The starting design is an antibody Fv against the bacterial hydrogenase maturation factor HypA. Its heavy chain (HC) loops span a helix and the neighbouring strands of the target, while its light chain (LC) meets charged residues on those strands.

HypA sequence: MHELSITQSIVEACNERAAGARVLRVTLEVGSLSCVMPDALRFCYEVVCEGTPLQGSTLEIIRIPGLSRCHDCGATVQMDDLLSSCHCGSINLERPRGGDQLRIKSMEIEEAA

Starting design: VH: EVQLVESGGGLVQPGGSLRLSCAASGFTLRAYAIHWVRQAPGKGLEWVASISSVFGQTSYADSVKGRFTISADTSKNTAYLQMNSLRAEDTAVYYCAREFLSKKGDGNYLAYWGQGTLVTVSS VL: DIQMTQSPSSLSASVGDRVTITCRASQSISNELAWYQQKPGKAPKLLIYSASSLQSGVPSRFSGSRSGTDFTLTISSLQPEDFATYYCQQSYSSPWTFGQGTKVEIK

Predicted complex (target, then binder):
């Protein structure tokens, strides 16, 4: 996974959305079943934001789990990775819904005085 | 000003294919997620698909998975919906819409909509 | 999928009436709920985002509120231009889903 490249894309998109305003906070949704590591994103974010309107801004990451259903007992299973199992011990799970999200959820911009 | 203009709708036979275009102006398509939402005649709104160029991520409603493909050409500032294996129940006005941006940068809401393009699937 | 159950499906009201439309989510969606207005032959128009935030240019007679998974759109004093169909929509989880719509008609 190219967290540096993803981070560059995020910063470019935020800069475009900010239209010259200074950015205070960026909130991302990162699915737990994605191949993207939050700690790597945080590290890249600090580096990539230097010298941009996002410099000094806060990066908030919201982890979104996948949801599956156990074929054996019918329970809903939160999938924090692709090898999750049901509380009943079953690994016979539906293909998960969600948990692969990567999106910019919100951005806080400094208002002009 | 932000504008979205859909095109490519028309009459098509069941099993046929059609490609819709959503031409964007007043913003850079690369920076925003684009959504397709449809409305069958006399019916409610149904979300169809979305694309985020930032992440290269697409999402689809179950009713269209495997048949529809959303894409974007950022050099042309245009999004597309390729619709294959069309069925009568796909008959609808198709809207493209862009994410909302407020002073605080709230995304995830659809404040900018095109005028819609009609797709009719009929023998 | 998150189901959005909107009620009523239609209502008749007079100018000046207080109108309340409700939308119930099948699970928690936090505040990630929008309300749209749609007039015949037109694209939907965003009224309320984040459950209770008023979109720019929308009259203050429109308001939104949340109680758990129940969301309410209120028009405090109905005006002639408010006769339309209203939709709620969740953006908490893909696939995004709309309520069935509420048609507001002249009594």
């Amino acid at each position: 996974m190219h967290e540096l490249s993803i981070t560059q894309s995020i910063v470019e998109a935020c800069n475009e959305r900010a239209a010259g305003a200074r950015v205070l906070r960026v909130t991302l949704e990162v699915g737990s079943l994605s191949c993207v590591m939050p700690d790597a994103l945080r590290f890249c974010y600090e580096v990539v934001c230097e010298g941009t309107p996002l410099q000094g801004s806060t990066l908030e990451i919201i982890r979104i789990p996948g949801l599956s259903r156990c074929h054996d007992c019918g329970a809903t299973v939160q999938m924090d990775d692709l090898l999750s199992s049901c509380h009943c011990g079953s690994i016979n799970l539906e293909r998960p819904r969600g948990g692969d999200q990567l999106r910019i959820k919100s951005m806080e911009i400094e208002e002009a005085a | 000003e932000v504008q979205l203009v859909e095109s490519g709708g028309g009459l098509v036979q069941p099993g046929g294919s059609l490609r819709l275009s959503c031409a964007a102006s007043g913003f850079t398509l690369r920076a925003y997620a684009i959504h397709w939402v449809r409305q069958a005649p006399g019916k409610g709104l149904e979300w169809v698909a979305s694309i985020s160029s930032v992440f290269g991520q697409t999402s689809y409603a179950d009713s269209v998975k495997g048949r529809f493909t959303i894409s974007a050409d950022t050099s042309k500032n245009t999004a597309y919906l390729q619709m294959n294996s069309l069925r009568a129940e796909d008959t609808a006005v198709y809207y493209c819409a862009r994410e909302f941006l407020s002073k605080k940068g709230d995304g995830n809401y659809l404040a900018y909509w095109g005028q819609g393009t009609l797709v009719t699937v009929s023998s | 999928d998150i189901q959005m159950t909107q009620s009523p499906s239609s209502l008749s009201a007079s100018v000046g009436d207080r109108v309340t439309i409700t939308c119930r989510a099948s699970q928690s969606i936090s505040n990630e709920l929008a309300w749209y207005q749609q007039k015949p032959g037109k694209a939907p128009k965003l009224l309320i985002y984040s459950a209770s935030s008023l979109q720019s240019g929308v009259p203050s007679r429109f308001s939104g509120s949340r109680s758990g998974t129940d969301f309410t759109l209120t028009i405090s004093s109905l005006q002639p231009e408010d006769f339309a169909t209203y939709y709620c929509q969740q953006s908490y989880s893909s696939p995004w889903t709309f309520g069935q719509g509420t048609k507001v008609e002249i009594k």

All structures and binding outcomes here are computed predictions, with no measured affinities behind them. Numbering runs sequentially along each chain. Antibody residues are marked HC or LC, and unmarked residues belong to HypA. Each round is compared with the reference, the best design so far.

Round 1. HC Thr28 hydrogen-bonds to Glu16, and HC Asn108 to Arg103. What happens with lysine in place of HC Thr28 and glutamate in place of HC Asn108?

Result: The variant ranks about the same and is set aside. The glutamate forms a salt bridge with Arg103, while the lysine rests against Glu16 without the old hydrogen bonds. Gains and losses may cancel.

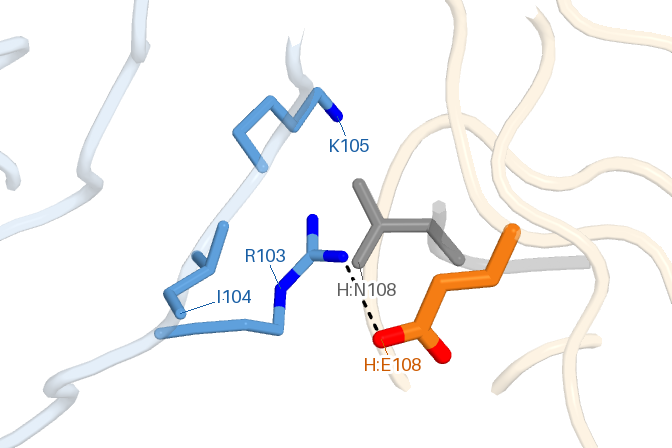
Glutamate in place of HC Asn108 near Arg103, with the old side chain gray, the new one orange and target residues blue. Only one of the repeated predictions is pictured each time, with dashes for its possible hydrogen bonds; the text counts only contacts that most of the models share.

Round 2. HC Asp106 grazes Lys105 and Ser106, and HC Gly107 shares a backbone hydrogen bond with Lys105. How does the design fare with isoleucine in place of HC Asp106 and tyrosine in place of HC Gly107?

Result: It is predicted to bind worse, and its placement is uncertain. The loop may need glycine's flexibility to pair with the target strand.

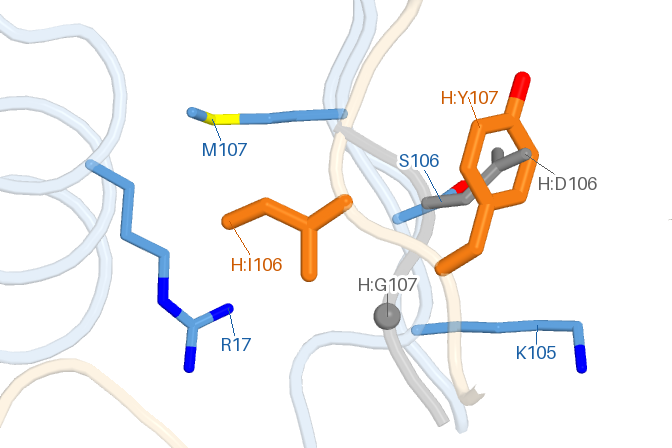
Isoleucine and tyrosine in place of HC Asp106 and HC Gly107, near Lys105 and Ser106.

Round 3. HC Tyr32 lies against Arg17, and HC Lys103 against Glu111. What follows from aspartate in place of HC Tyr32 and proline in place of HC Lys103?

Result: Predicted affinity decreases. No reliable structure emerges, but lost aromatic packing or a loop constrained by proline could be responsible.

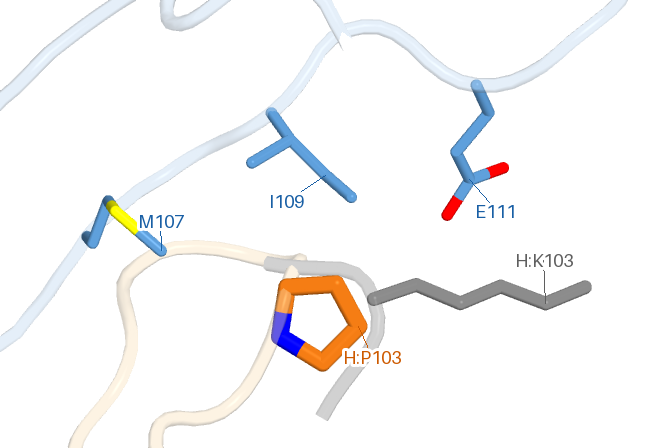
Proline in place of HC Lys103, near Met107, Ile109 and Glu111.

Round 4. HC Phe55 nestles among Ile6, Ile10, Leu102, Arg103 and Ile104. What about tyrosine in its place, with serine in place of HC Asn108, a partner of Arg103?

Result: Predicted affinity is essentially unchanged, and the reference stays. Serine keeps the hydrogen bond to Arg103. Tyrosine shifts toward His2, Ser5 and Ile6, perhaps because its hydroxyl suits the greasy patch poorly, and new hydrogen bonds nearby may compensate.

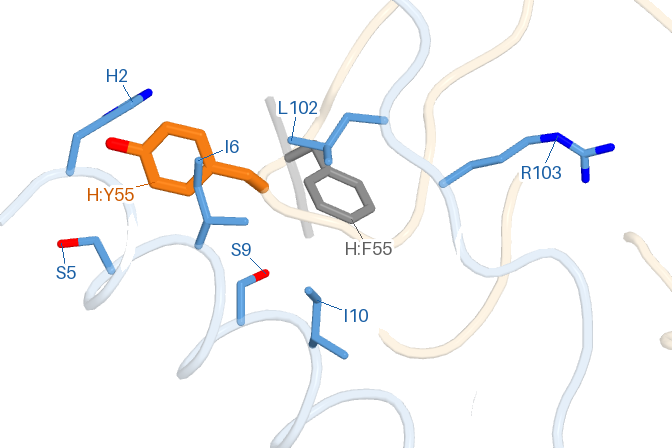
Tyrosine in place of HC Phe55, with His2, Ser5, Ile6 and Leu102.

Round 5. HC Ala33 has no stable contact, while HC Val54 touches Ser9 and Ile10. What do tryptophan in place of HC Ala33 and tyrosine in place of HC Val54 do?

Result: The design ranks level with the reference, which is retained. Tryptophan reaches Arg103, and tyrosine meets Ala13 and Ile104 and hydrogen-bonds to Arg17. However, HC Phe55 loses Ile6, so the added bulk seems to trade one set of contacts for another.

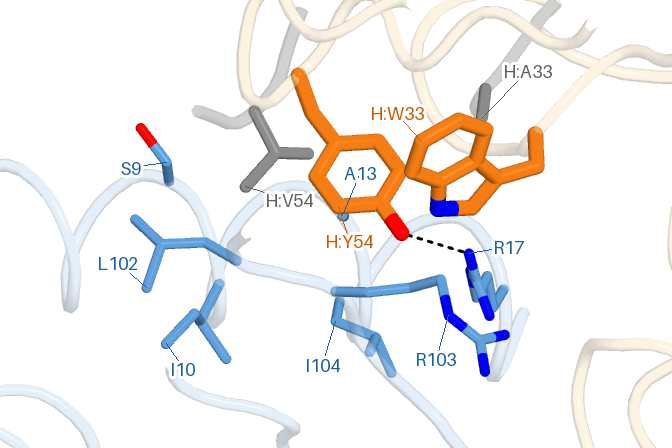
Tryptophan and tyrosine in place of HC Ala33 and HC Val54, near Ala13, Arg17 and Arg103.

Round 6. HC Thr28 bonds to Glu16, HC Arg30 pairs with Glu12, HC Phe55 covers the hydrophobic patch, and HC Asn108 bonds to Arg103. What if histidine, asparagine, isoleucine and tryptophan take their respective places?

Result: The variant ranks far lower and cannot be placed with confidence. Removing a salt bridge and a well-packed ring together is a plausible cause, though no mutation can be singled out.

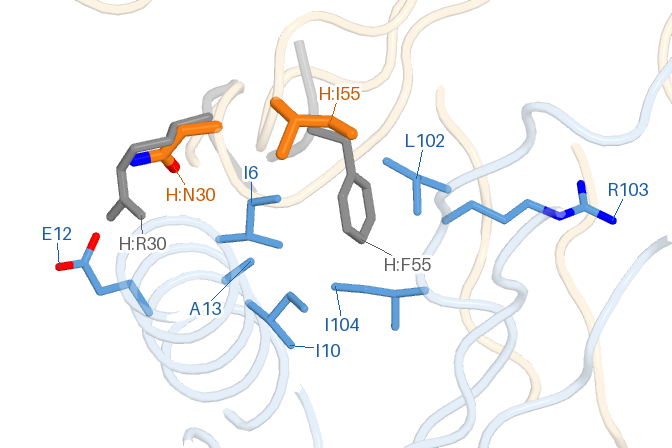
Isoleucine and asparagine in place of HC Phe55 and HC Arg30, overlaid on the reference pose near Ile10, Glu12 and Leu102.

Round 7. HC Ser102 has no lasting contact, and LC Tyr92 only brushes Arg103. What comes of alanine in place of HC Ser102 and arginine in place of LC Tyr92?

Result: This design is predicted to bind better and becomes the reference. The arginine forms a salt bridge with Glu29, despite the like charges of Arg103 and Lys105 nearby, and the alanine just reaches Met107. The new charge pair is the likelier explanation, but neither mutation is tested alone.

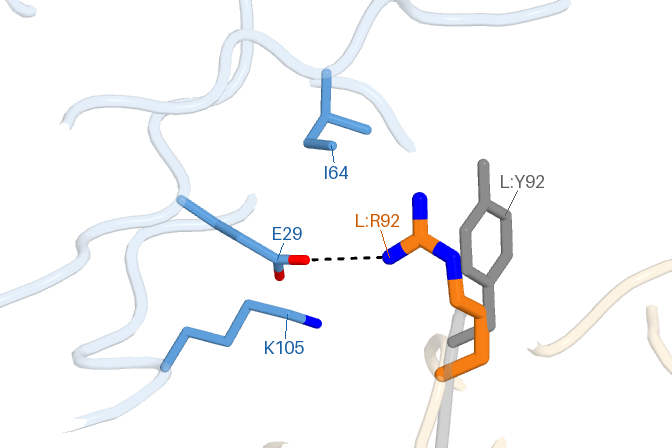
Arginine in place of LC Tyr92, near Glu29, Ile64 and Lys105.

Round 8. HC Phe55 sits on the hydrophobic patch, and HC Gly105 skims Ser106. How do valine in place of HC Phe55 and lysine in place of HC Gly105 compare?

Result: The pair is expected to hurt. The binding geometry is unresolved, but valine may be too short to span helix and strand as the ring does.

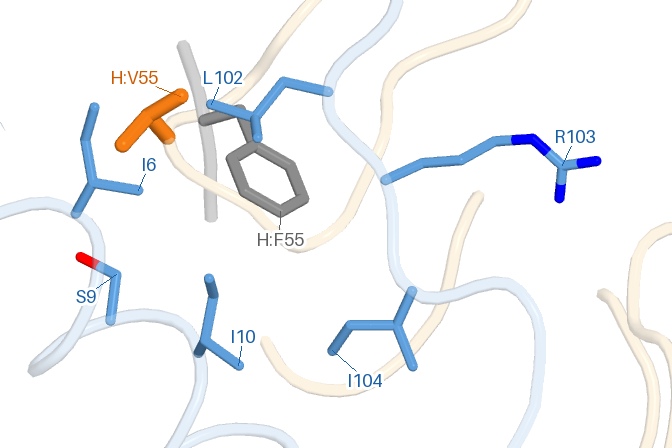
Valine in place of HC Phe55, near Ile6, Ile10, Leu102 and Ile104.

Round 9. HC Val54 and HC Phe55 both touch Ile10, while the backbones of HC Gly107 and LC Ser91 bond to Lys105 and Arg103. What happens with threonine, tyrosine, aspartate and tyrosine in their respective places?

Result: Predicted affinity decreases sharply, with no dependable pose. HC Tyr55 is tolerated in round 4, so suspicion falls on the other mutations or the combination. As in round 2, losing the glycine may matter.

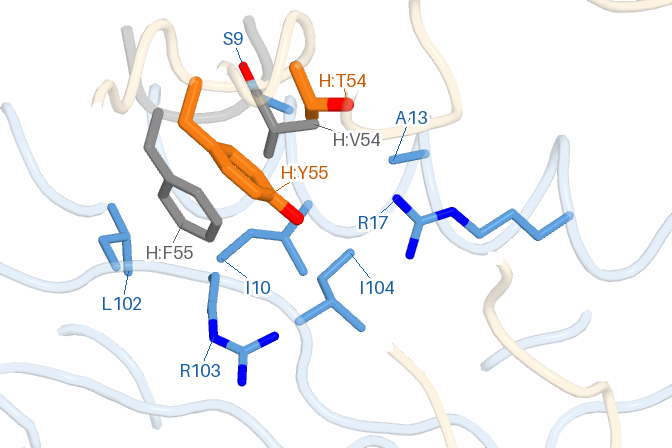
Threonine and tyrosine in place of HC Val54 and HC Phe55, near Ser9, Ile10 and Leu102.

Round 10. HC Tyr32 and HC Leu101 both press against Arg17, and the leucine also touches Ile104, Ser106 and Met107. What about aspartate in place of HC Tyr32 and valine in place of HC Leu101?

Result: These mutations are expected to reduce affinity. Aspartate gains a salt bridge with Arg17 but sits near the negative Glu16. Valine misses Met107, and HC Ala31 loses its backbone bond to Arg17. The new charge pair apparently cannot repay the repulsion and lost contacts.

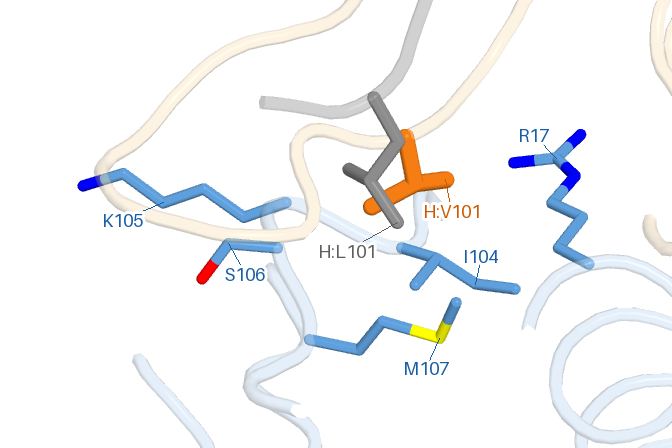
Valine in place of HC Leu101, near Arg17, Ile104 and Met107.

Round 11. HC Glu99 forms a salt bridge with Arg17, while HC Lys104 has no regular partner. What is the effect of tyrosine in place of HC Glu99 and asparagine in place of HC Lys104?

Result: The variant is predicted to bind far worse. Its contacts are uncertain, but losing the acid beside Arg17 is a likely cost.

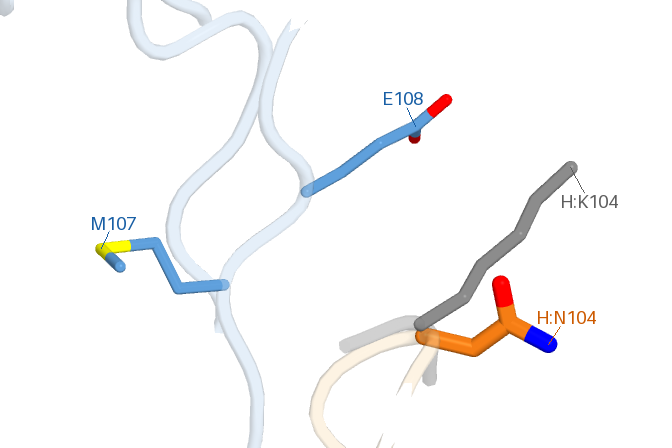
Asparagine in place of HC Lys104, overlaid on the reference pose near Met107 and Glu108.

Round 12. HC Ala31 fits against Ala13 and Glu16 and bonds to Arg17 through its backbone, while HC Ala102 lightly contacts Met107. What follows from glycine in place of HC Ala31 and valine in place of HC Ala102?

Result: The design ranks far lower, without a trustworthy structure. Glycine removes a packed methyl group and branched valine may crowd its loop, so either could contribute.

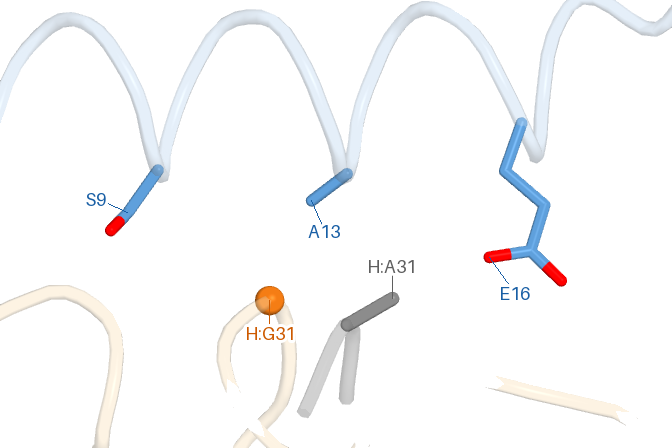
Glycine in place of HC Ala31, near Ser9, Ala13 and Glu16.

Round 13. HC Glu99 pairs with Arg17, HC Lys103 touches Ile109 and pairs with Glu111, HC Lys104 is unengaged, and HC Gly105 grazes Ser106. What if aspartate, isoleucine, glycine and serine take their respective places?

Result: Predicted affinity increases, and all four mutations enter the reference. Aspartate keeps the Arg17 salt bridge, isoleucine lies on Met107 and Ile109, glycine bonds backbone to backbone with Met107, and serine makes only glancing contact. Hydrophobic packing and added strand pairing probably outweigh the lost Glu111 bridge.

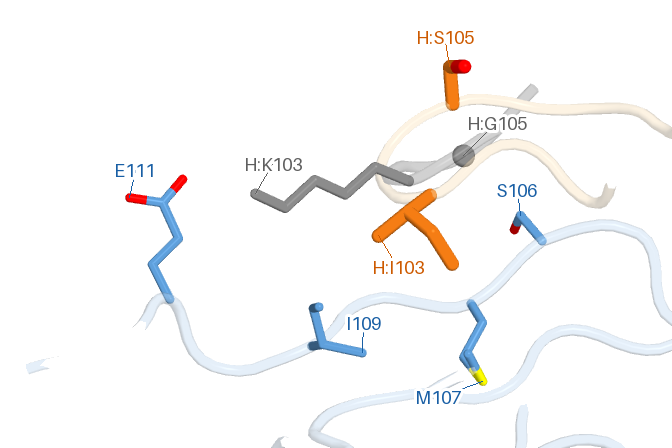
Isoleucine and serine in place of HC Lys103 and HC Gly105, near Ser106, Met107 and Ile109.

Round 14. HC Thr28 has a backbone hydrogen bond to Glu16, and HC Gly56 has no persistent contact. How does the design fare with isoleucine in place of HC Thr28 and serine in place of HC Gly56?

Result: It ranks higher and becomes the reference. Isoleucine leans on Glu12, while serine gains no steady partner. Packing against the glutamate's carbon chain may help, though an effect of serine on loop shape is also possible.

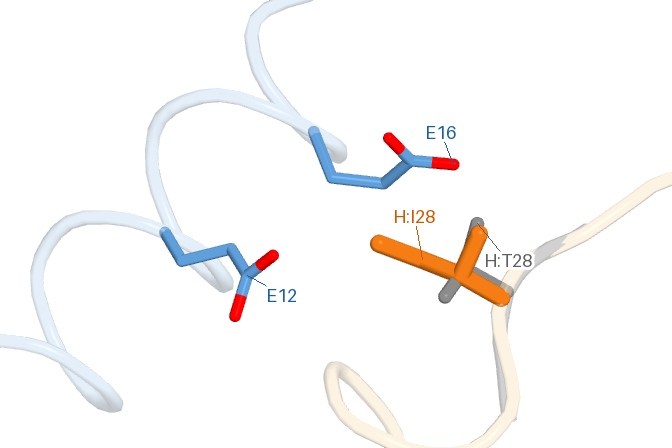
Isoleucine in place of HC Thr28, near Glu12 and Glu16.

Round 15. Neither HC Ser52 nor LC Trp96 consistently touches HypA. What do aspartate in place of HC Ser52 and tyrosine in place of LC Trp96 do?

Result: They are expected to hurt and are dropped. Aspartate merely brushes Leu102 and tyrosine finds no partner, so the contacts do not explain the loss.

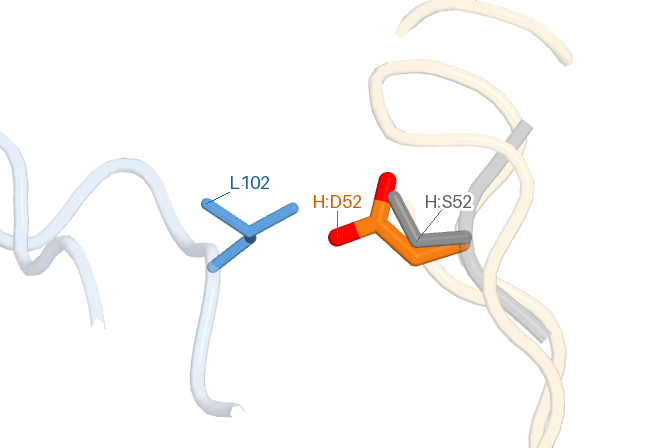
Aspartate in place of HC Ser52, near Leu102.

The best design combines the mutations of rounds 7, 13 and 14. It is predicted to bind far better than the start, with a confidently modelled interface.

Final design: VH: EVQLVESGGGLVQPGGSLRLSCAASGFILRAYAIHWVRQAPGKGLEWVASISSVFSQTSYADSVKGRFTISADTSKNTAYLQMNSLRAEDTAVYYCARDFLAIGSDGNYLAYWGQGTLVTVSS VL: DIQMTQSPSSLSASVGDRVTITCRASQSISNELAWYQQKPGKAPKLLIYSASSLQSGVPSRFSGSRSGTDFTLTISSLQPEDFATYYCQQSRSSPWTFGQGTKVEIK

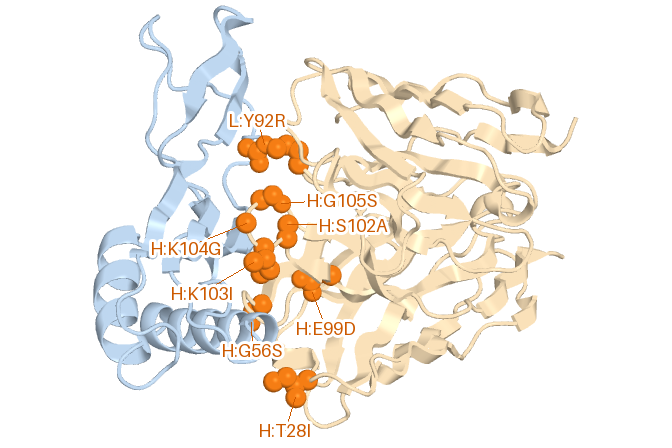
The final complex, with HypA pale blue, the antibody pale orange and the mutated side chains as orange spheres.

Overall, the predictions favor a binder that grips both helix and strands. Between them, an aromatic ring at HC 55 covers Ile6, Ile10, Leu102 and Ile104, with HC Val54 alongside. The helix takes packing from HC Ile28, HC Ala31, HC Tyr32 and HC Leu101, a positive side chain at HC 30 for Glu12, and an acid at HC 99 for Arg17.

Along the strands, the predictions favor a hydrophobic residue at HC 103 for Met107 and Ile109, and glycines at HC 104 and HC 107 for backbone pairing. Matched charges complete the site: HC Asp106 with Lys105, LC Glu32 with Arg103, and LC Arg92 with Glu29.

They disfavor smaller aliphatic residues at HC 55, aspartate at HC 32, and removal of the HC 99 acid, the HC 31 methyl or the HC 107 glycine. Because every round combines mutations, these preferences at single positions remain inferences.